# Review of a minibinder design against a phage head-tail connector protein

The target site has a single phenylalanine, an exposed aromatic ring in a surface otherwise made of small residues, a few charges and a proline-rich stretch. The target is a head-tail connector protein from Oscillibacter, and the sequence used may be one domain of it. Proteins of this family help join a phage's DNA-filled head to its tail.

Target sequence: MAELTEERRKTLLAYCRIDEEDPDVSLVPGWYAASVAYMTGAGVSIPQDGTDRRALYDLCINYMVLDKYERRNMTITGPIVAENPAFRQTLNQLKLTEPVPELGTGSGG

Starting binder, 64 residues: NPDDLLRRYSRKELLDALRARAERRLRSGGLFPATEADFEVAVDRIEKDPELARQQVEAIERAQ

In silico complex, binder last:
Amino acid sequence: MAELTEERRKTLLAYCRIDEEDPDVSLVPGWYAASVAYMTGAGVSIPQDGTDRRALYDLCINYMVLDKYERRNMTITGPIVAENPAFRQTLNQLKLTEPVPELGTGSGG
Amino acid sequence: NPDDLLRRYSRKELLDALRARAERRLRSGGLFPATEADFEVAVDRIEKDPELARQQVEAIERAQ
Repeated sequence: MAELTEERRKTLLAYCRIDEEDPDVSLVPGWYAASVAYMTGAGVSIPQDGTDRRALYDLCINYMVLDKYERRNMTITGPIVAENPAFRQTLNQLKLTEPVPELGTGSGG
Repeated sequence: NPDDLLRRYSRKELLDALRARAERRLRSGGLFPATEADFEVAVDRIEKDPELARQQVEAIERAQ
């Protein structure tokens, strides 16, 4: 699983515009972990650092964490921001172009 | 030459491979449905990005 490094946490907070003093900042690692788990369940493996594919992956994580932050006062678990076209398109591109074989992962069938 | 790898597969063959993959991956993720536009955009990206193209051709051949 992708570990939340301090550097990544800082960029994530900056993207989401969450102040370090925000009382909900302690929830960010959990939201990050849930977002990574969502990507794995969607069949998207974590790309190598420094690649263009990793940048798209990180953008999806950023968007999901921001969504969780904006909706933090709601009792909603799991579902992702399907209404954002940028998120939908980026995630679908990652899923459609995932180079890792599908054998034994996430099959419902 | 990476571009030569893409010449082995027609656009239709790439689209068909992605459609089959999507049936497995999008369903297993509990995701919003992919449209035909999503598949066309994905193939467009594969055709424009040599690294992505190489990865995708390798993935297609590995799955066969």

That phenylalanine is Phe87. Near it in the site are Tyr38, Ala82, Arg88 and Leu91. Next come Asn92, Gln93, Lys95 and Leu96, then the stretch from Thr97 to Thr105, with Pro99, Pro101 and the acidic Glu98 and Glu102. Ala42 and Gly43 complete the surface.

The binder has three helices. Helix 1 runs past Lys95, Leu96 and Glu102. The loop after it carries Leu31 and Phe32, with Phe32 against the target's Phe87. Helix 2 faces Asn92, Gln93 and Leu96, and helix 3 faces Thr97.

The structures here are computed models, and every effect on binding comes from a structure prediction model's scoring of the interface, not from a measurement. Whether any of these designs really binds is unknown. Each trial is compared with the parent, the best design so far.

## Trial 1: Leu18→Asn/Arg45→Tyr

Here's the takeaway for Leu18→Asn/Arg45→Tyr: predicted binding deteriorates. The starting design remains the parent.

In the parent, Leu18 on helix 1 makes slight contact with the target's Leu96, and Arg45 on helix 2 lies against the target's Gln93. The model places neither new side chain with confidence. Asparagine is polar, which probably suits the neighbourhood of Leu96 less well than leucine does. The two mutations came together, so their shares can't be separated.

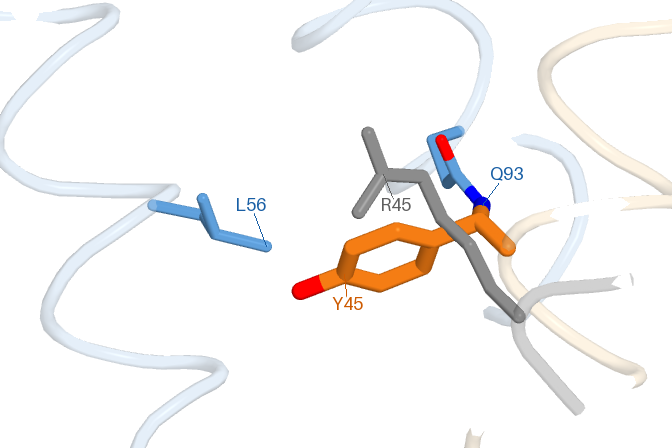
Close-up of Arg45→Tyr near the target's Leu56 and Gln93, with the old side chain in gray, the new one in orange and the target's residues in blue. Throughout, dashed lines are the polar contacts of just the one model drawn; the text goes by what most predictions agree on, which may be fewer bonds.

## Trial 2: Ala22→Glu/Arg25→Leu

Ala22→Glu/Arg25→Leu in the binder is expected to raise affinity for the target by a large margin. The double mutant becomes the parent.

Both positions are on helix 1. Ala22 only grazes the target's Leu96, whereas Glu22 forms a salt bridge with the target's Lys95. Arg25 starts with many contacts, including hydrogen bonds to the target's backbone and a salt bridge with Glu102, but it also lies against Lys95. Leu25 keeps only the packing on Lys95. A likely reason for the gain is charge: a positive residue beside Lys95 gives way to a neutral one, and a negative one arrives nearby. The trial doesn't show which mutation matters more.

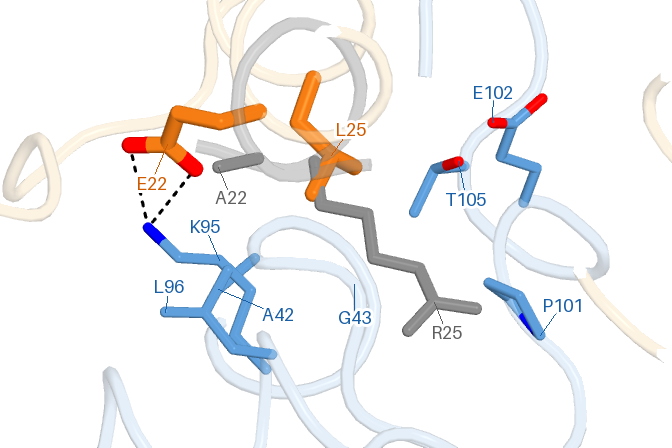
Close-up of Arg25→Leu and Ala22→Glu, with the target's Ala42, Lys95, Leu96 and Glu102 among the residues drawn.

## Trial 3: Arg24→Lys/Leu25→Lys

Here Arg24→Lys/Leu25→Lys is examined. Predicted binding to the target is strongly diminished by it, and the parent stays.

Arg24, on helix 1, holds a salt bridge with the target's Glu102. Lys24 keeps the charge but finds no steady partner. Lys25 still packs on the target's Lys95, as Leu25 does, but now sets two positive charges side by side, which probably costs binding. The separate effects remain unknown.

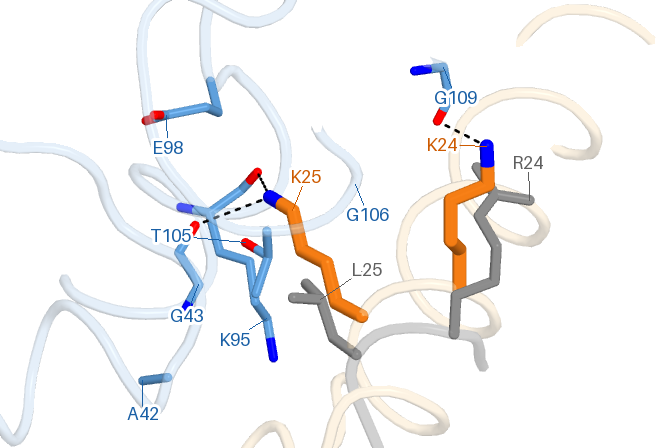
Close-up of Leu25→Lys and Arg24→Lys, with the target's Lys95, Glu98 and Thr105 among the residues drawn.

## Trial 4: Leu18→Tyr/Phe32→Arg

The Leu18→Tyr/Phe32→Arg mutation severely compromises predicted affinity for the target. It is not carried forward.

Phe32 sits in the loop between helices 1 and 2. Its ring packs on the target's Tyr38, Ala82, Phe87 and Leu91, while its backbone hydrogen-bonds to Lys95. Arg32 has no reliable placement, nor does Tyr18, which replaces the light touch of Leu18 on Leu96. Arginine brings a charge to a largely nonpolar patch that also contains the target's Arg88, a plausible source of the loss.

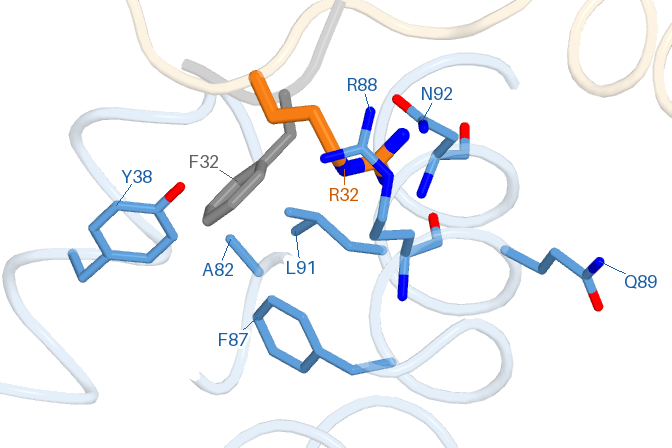
Close-up of Phe32→Arg, with the variant laid onto the earlier design's pose and the target's Tyr38, Phe87, Arg88 and Leu91 among the residues drawn.

## Trial 5: Arg24→Phe/Leu31→Gly/Ile46→Lys

The Arg24→Phe/Leu31→Gly/Ile46→Lys variant should bind the target far less tightly than the parent, according to the model. The parent is unchanged.

Arg24 pairs with the target's Glu102, Leu31 in the loop packs on Tyr38, and Ile46 on helix 2 lightly touches Leu96. None of the replacements settles into a dependable position. Phenylalanine can't replace arginine's charge opposite Glu102, which may be part of the loss. With three changes at once, no single one can be blamed.

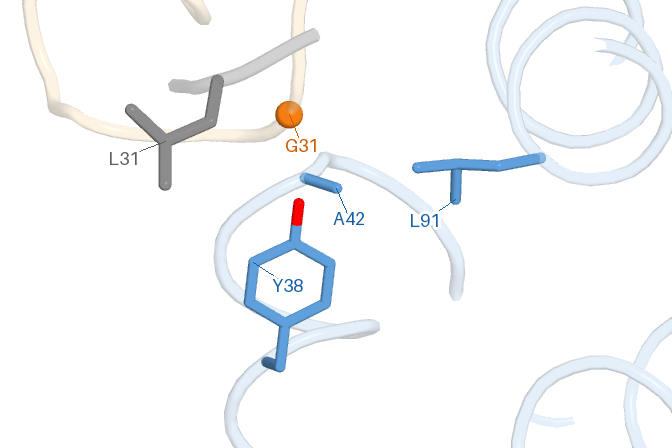
Close-up of Leu31→Gly near the target's Tyr38, Ala42 and Leu91.

## Trial 6: Gln55→Arg

Here's the takeaway for Gln55→Arg: predicted binding deteriorates sharply. The parent holds its place.

Gln55 is on helix 3, where it packs on the target's Pro99. The longer, charged Arg55 can't be placed with confidence, so the contact with Pro99 is no longer assured. This is a single mutation, so the predicted loss belongs to it, at least in this parent. The contacts offer no firmer explanation.

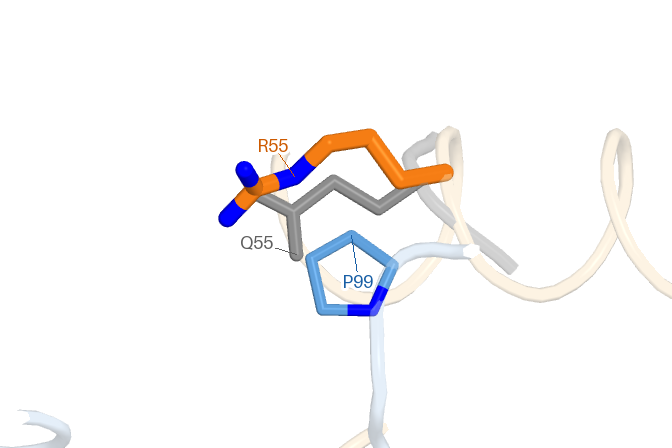
Close-up of Gln55→Arg beside the target's Pro99.

## Trial 7: Leu31→Ala

Leu31→Ala in the binder is expected to raise affinity for the target, a plain gain. It joins Glu22 and Leu25 in the new parent.

Leu31 packs on the target's Tyr38. Ala31 rests on Ala42 instead, and the neighbouring Phe32 also gives up its packing on Tyr38. The predicted gain therefore comes despite lost contact with an aromatic residue. Alanine's small size may simply suit the loop beside the equally small Ala42. As the only mutation here, it earns the credit.

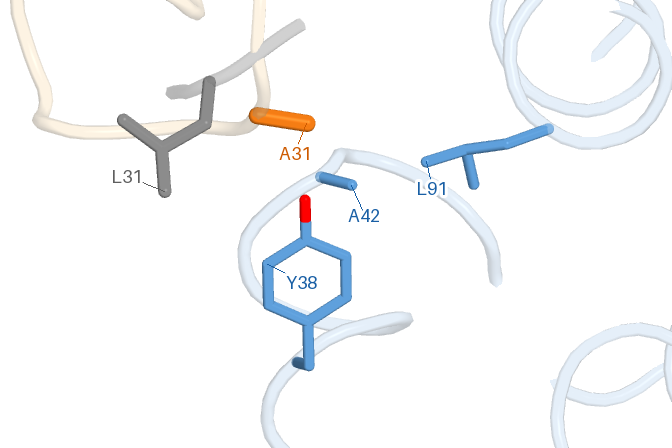
Close-up of Leu31→Ala near the target's Tyr38, Ala42 and Leu91.

## Trial 8: Phe32→Leu/Gln55→Tyr/Arg62→Gln

Here Phe32→Leu/Gln55→Tyr/Arg62→Gln is examined. Predicted binding to the target is greatly diminished by it, and the parent stays.

Leu32 keeps the contacts of Phe32 with the target's Ala82, Phe87, Arg88 and Leu91, along with the backbone hydrogen bond to Lys95. Tyr55 still packs on Pro99. On helix 3, both Arg62 and Gln62 make only slight contact. Elsewhere, the binder's Arg21 and Ala59 lose their packing on the target's Pro101, while the backbone of Pro33 gains a hydrogen bond to Arg88. Leucine lacks the aromatic ring, which may matter beside Phe87, but the contacts don't account for so large a drop.

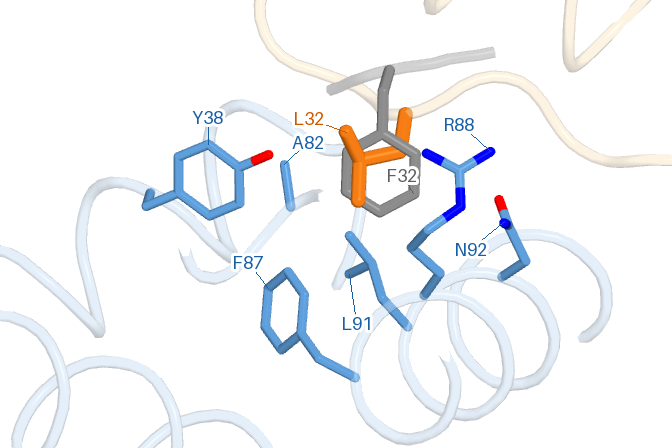
Close-up of Phe32→Leu, with the target's Ala82, Phe87, Arg88 and Leu91 among the residues drawn.

## Trial 9: Leu18→Ile/Phe32→Met/Phe39→Pro

The Leu18→Ile/Phe32→Met/Phe39→Pro mutation severely compromises predicted affinity for the target. Nothing from it is kept.

Phe32 fills the patch around the target's Phe87, and Phe39 on helix 2 packs on Leu96, which Leu18 also touches. All three replacements are left without a trustworthy position. Two aromatic side chains disappear at once, and that loss of ring surface is a reasonable suspect. The trial can't rank the three changes.

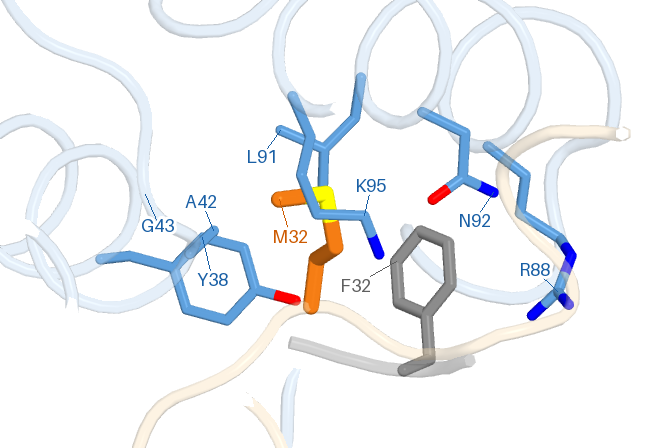
Close-up of Phe32→Met, with the variant laid onto the earlier design's pose and the target's Tyr38, Arg88, Leu91 and Lys95 among the residues drawn.

## Trial 10: Leu18→Val/Glu22→Ile/Leu25→Asp

The Leu18→Val/Glu22→Ile/Leu25→Asp variant should bind the target much less tightly than the parent, by the model's estimate. The parent is retained.

All three sites are on helix 1. Glu22 has its salt bridge with the target's Lys95, and Leu25 packs on Ala42, Gly43 and Lys95. The model is unsure where any of the new side chains goes. Ile22 can't pair with Lys95 as glutamate does, which probably contributes. Asp25 does carry a negative charge, but no dependable contact with Lys95 appears.

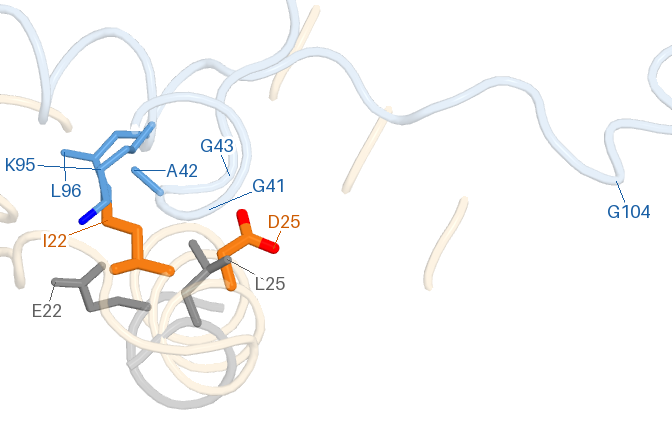
Close-up of Leu25→Asp and Glu22→Ile, with the target's Ala42, Gly43, Lys95 and Leu96 among the residues drawn.

## Trial 11: Leu18→Ile

Here's the takeaway for Leu18→Ile: predicted binding deteriorates sharply. The parent keeps leucine.

Isoleucine has the same size and greasy character as leucine, differing only in where it branches. Ile18 makes the same slight contact with the target's Leu96, and Glu22 even gains packing on Lys95. The contacts therefore don't explain the result. Being a single mutation, it does show that the prediction is sensitive to the side chain's shape at this position.

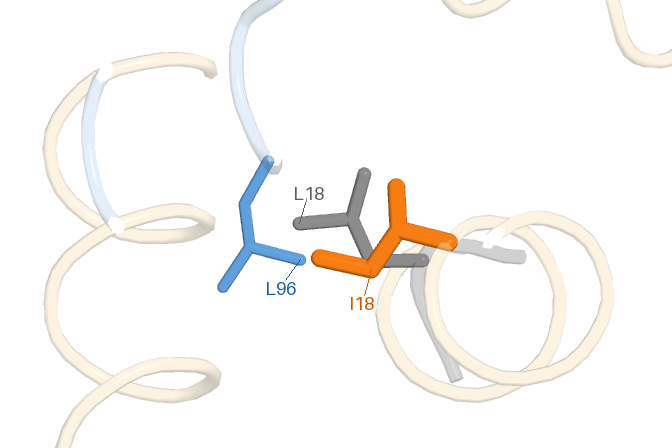
Close-up of Leu18→Ile beside the target's Leu96.

## Trial 12: Ala31→Thr/Asp38→Ala/Val41→Ser

Ala31→Thr/Asp38→Ala/Val41→Ser in the binder is expected to lower affinity for the target by a wide margin. The parent is not replaced.

Ala31 packs on the target's Ala42. At helix 2, Asp38 hydrogen-bonds to Asn92 and its backbone bonds to Gln93, against which Val41 also packs. The new residues have no clear placement. Alanine can't offer the side-chain hydrogen bond that aspartate makes to Asn92, a likely cost. The effect of Thr31 itself stays hidden.

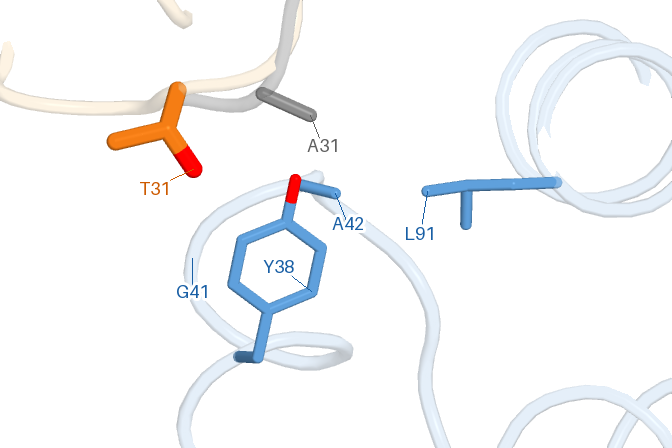
Close-up of Ala31→Thr, with the target's Tyr38, Ala42 and Leu91 among the residues drawn.

## Trial 13: Arg21→Phe/Ala31→Phe/Gln56→Phe

Here Arg21→Phe/Ala31→Phe/Gln56→Phe is examined. Predicted binding to the target is heavily diminished by it, and the parent remains.

Arg21 on helix 1 packs on the target's Pro101. Gln56 on helix 3 packs on Thr97 and hydrogen-bonds to the backbone of Thr97 and Glu98. None of the three phenylalanines has a well-defined position. A phenylalanine side chain can't form Gln56's hydrogen bonds, which may explain part of the loss. The bulky ring in place of Ala31 is another possibility the trial leaves open.

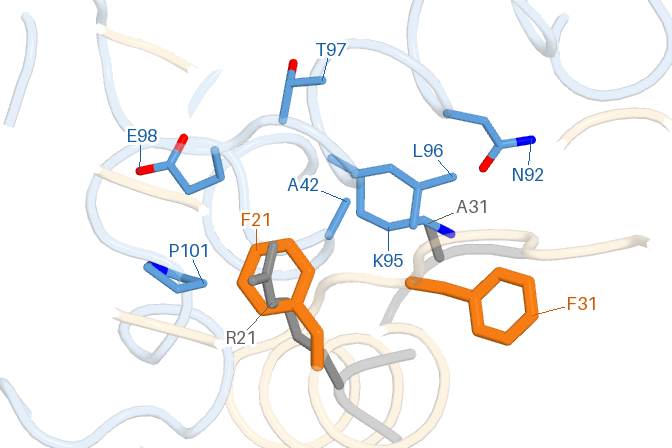
Close-up of Ala31→Phe and Arg21→Phe, with the variant laid onto the earlier design's pose and the target's Ala42, Lys95, Leu96 and Pro101 among the residues drawn.

## Trial 14: Gln55→Arg

The Gln55→Arg mutation severely compromises predicted affinity for the target. The parent keeps glutamine.

This repeats the change of trial 6, now with Ala31 in the loop instead of Leu31. Arg55 is placed this time and packs on the target's Pro99, just as Gln55 does. The contact survives but the predicted affinity doesn't, and the contacts give no reason why.

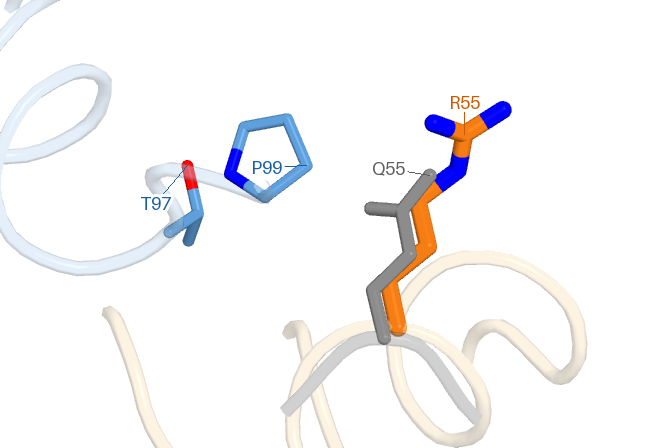
Close-up of Gln55→Arg near the target's Thr97 and Pro99.

## Trial 15: Phe32→Ser/Ala34→Val

The Phe32→Ser/Ala34→Val variant should bind the target far less tightly than the parent, if the model is right. It is set aside.

Phe32 packs on the target's Ala82, Phe87, Arg88 and Leu91, and Ala34, also in the loop, packs on Asn92. Confidence in both new side chains is lacking. Serine is small and polar, so it probably can't fill the nonpolar patch that phenylalanine covers. Val34 may contribute too.

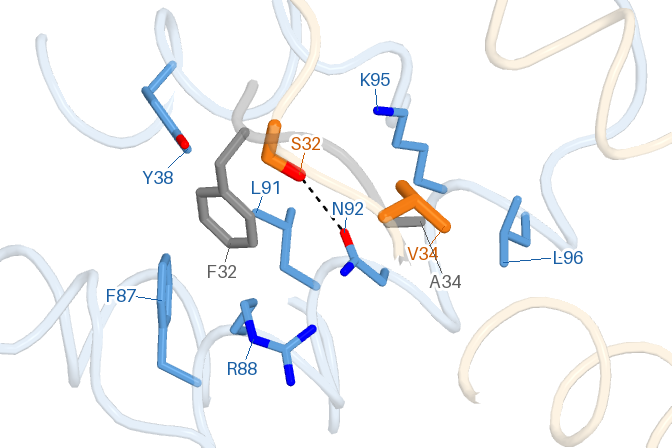
Close-up of Phe32→Ser and Ala34→Val, with the target's Phe87, Arg88, Leu91 and Asn92 among the residues drawn.

## Trial 16: Phe39→Tyr/Val41→Arg/Leu52→Arg

Here's the takeaway for Phe39→Tyr/Val41→Arg/Leu52→Arg: predicted binding deteriorates sharply. The parent stands.

On helix 2, Phe39 packs on the target's Leu96 and Val41 on Gln93. On helix 3, Leu52 packs on Thr97. The replacements all lack a settled pose. Two nonpolar contacts are exchanged for charged arginines with no acidic partner evident, a probable handicap. Tyr39 can't be judged separately.

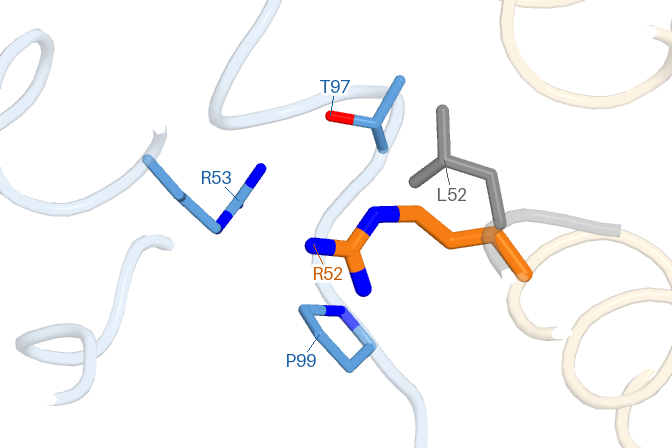
Close-up of Leu52→Arg near the target's Arg53, Thr97 and Pro99.

## Trial 17: Ala31→Thr/Gln55→Arg/Gln56→His

Ala31→Thr/Gln55→Arg/Gln56→His in the binder is expected to raise affinity for the target, again a plain gain. All three mutations enter the new parent.

Thr31 still packs on the target's Ala42 and adds packing and a hydrogen bond to Lys95. Arg55 hydrogen-bonds to the backbone of Pro99 and packs on Pro101. His56 keeps a hydrogen bond to the backbone of Glu98 and also packs on Pro101. Arg21 gains hydrogen bonds to the backbone of Gly43 and Lys95, and Leu18 now packs on Leu96, while Leu52 loses its packing on Thr97. The added polar contacts plausibly outweigh that loss. Gln55→Arg alone fared badly twice, so the gain belongs to the combination.

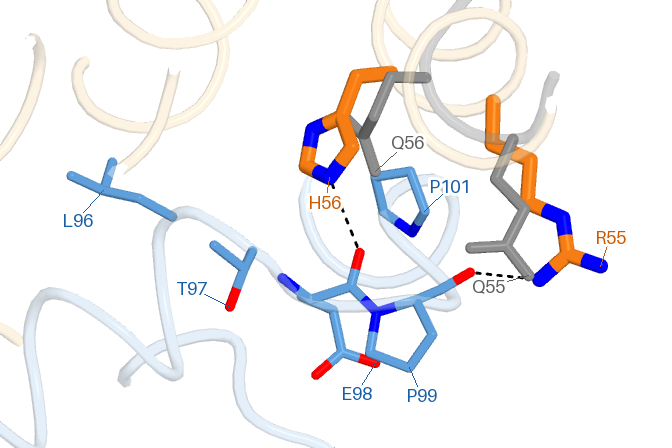
Close-up of Gln56→His and Gln55→Arg, with the old binder laid onto the new pose and the target's Thr97, Glu98, Pro99 and Pro101 among the residues drawn.

## Trial 18: Leu52→Val/Ile60→Val

Here Leu52→Val/Ile60→Val is examined. Predicted binding to the target is markedly diminished by it, so the parent is kept.

Both residues are on helix 3. Leu52 packs on the target's Pro99, and Ile60 brushes Thr105. Neither valine is positioned with confidence. Valine is smaller than either residue it replaces, so reduced nonpolar contact is a fair guess, though the two effects can't be told apart.

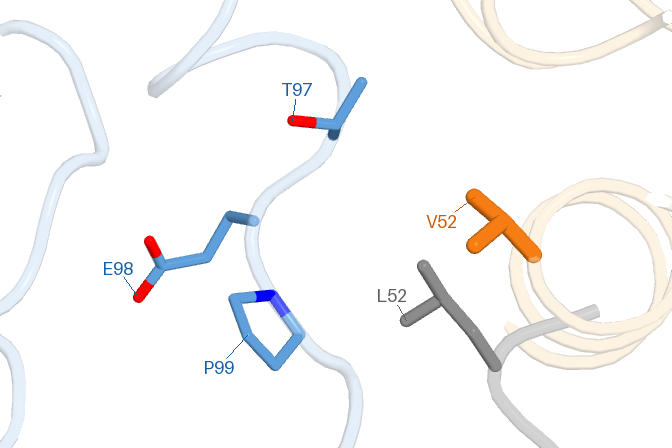
Close-up of Leu52→Val near the target's Thr97, Glu98 and Pro99.

## The best design

The best design is the product of trial 17. It differs from the start by Ala22→Glu, Arg25→Leu, Leu31→Thr, Gln55→Arg and Gln56→His, and its predicted binding is far better.

Final binder: NPDDLLRRYSRKELLDALRAREERLLRSGGTFPATEADFEVAVDRIEKDPELARRHVEAIERAQ

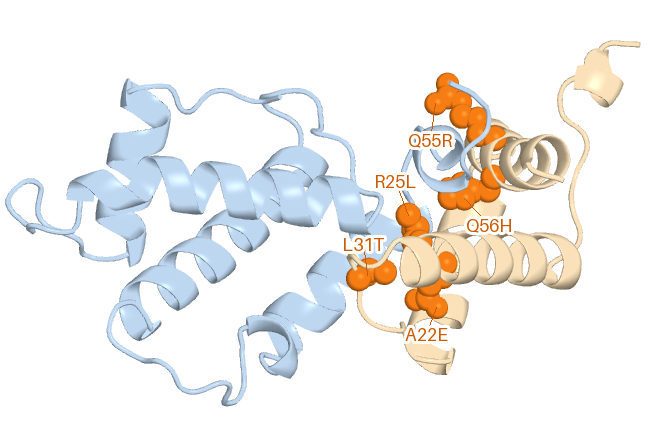
The whole final complex, with the target in pale blue, the binder in pale orange and the side chains that differ from the start shown as orange spheres.

## What this target wants from a binder

The predictions favor an aromatic residue at binder position 32, against the target's Phe87 and Leu91. Arginine, leucine, methionine and serine all accompany large losses there, though never as the only change.

Around the target's Lys95, they favor a negative residue at 22 and a nonpolar one at 25. Avoid adding positive charge at 25. The pair was gained together, so the share of each is open.

The loop at 31 should stay small. Alanine beats leucine on its own, and threonine succeeds only in the trial 17 combination. At 18, keep leucine: even isoleucine alone is predicted to be much worse.

Along helix 2, Asp38, Phe39 and Val41 serve the target's Asn92, Leu96 and Gln93. They are best left alone, although their replacements were only tried in groups.

On helix 3, the predictions favor polar side chains at 55 and 56 that reach the backbone of Pro99 and Glu98, with nonpolar Leu52 beside them. Arg55 should not be introduced alone: it appears to help only alongside Thr31 and His56, and which of those it needs is untested.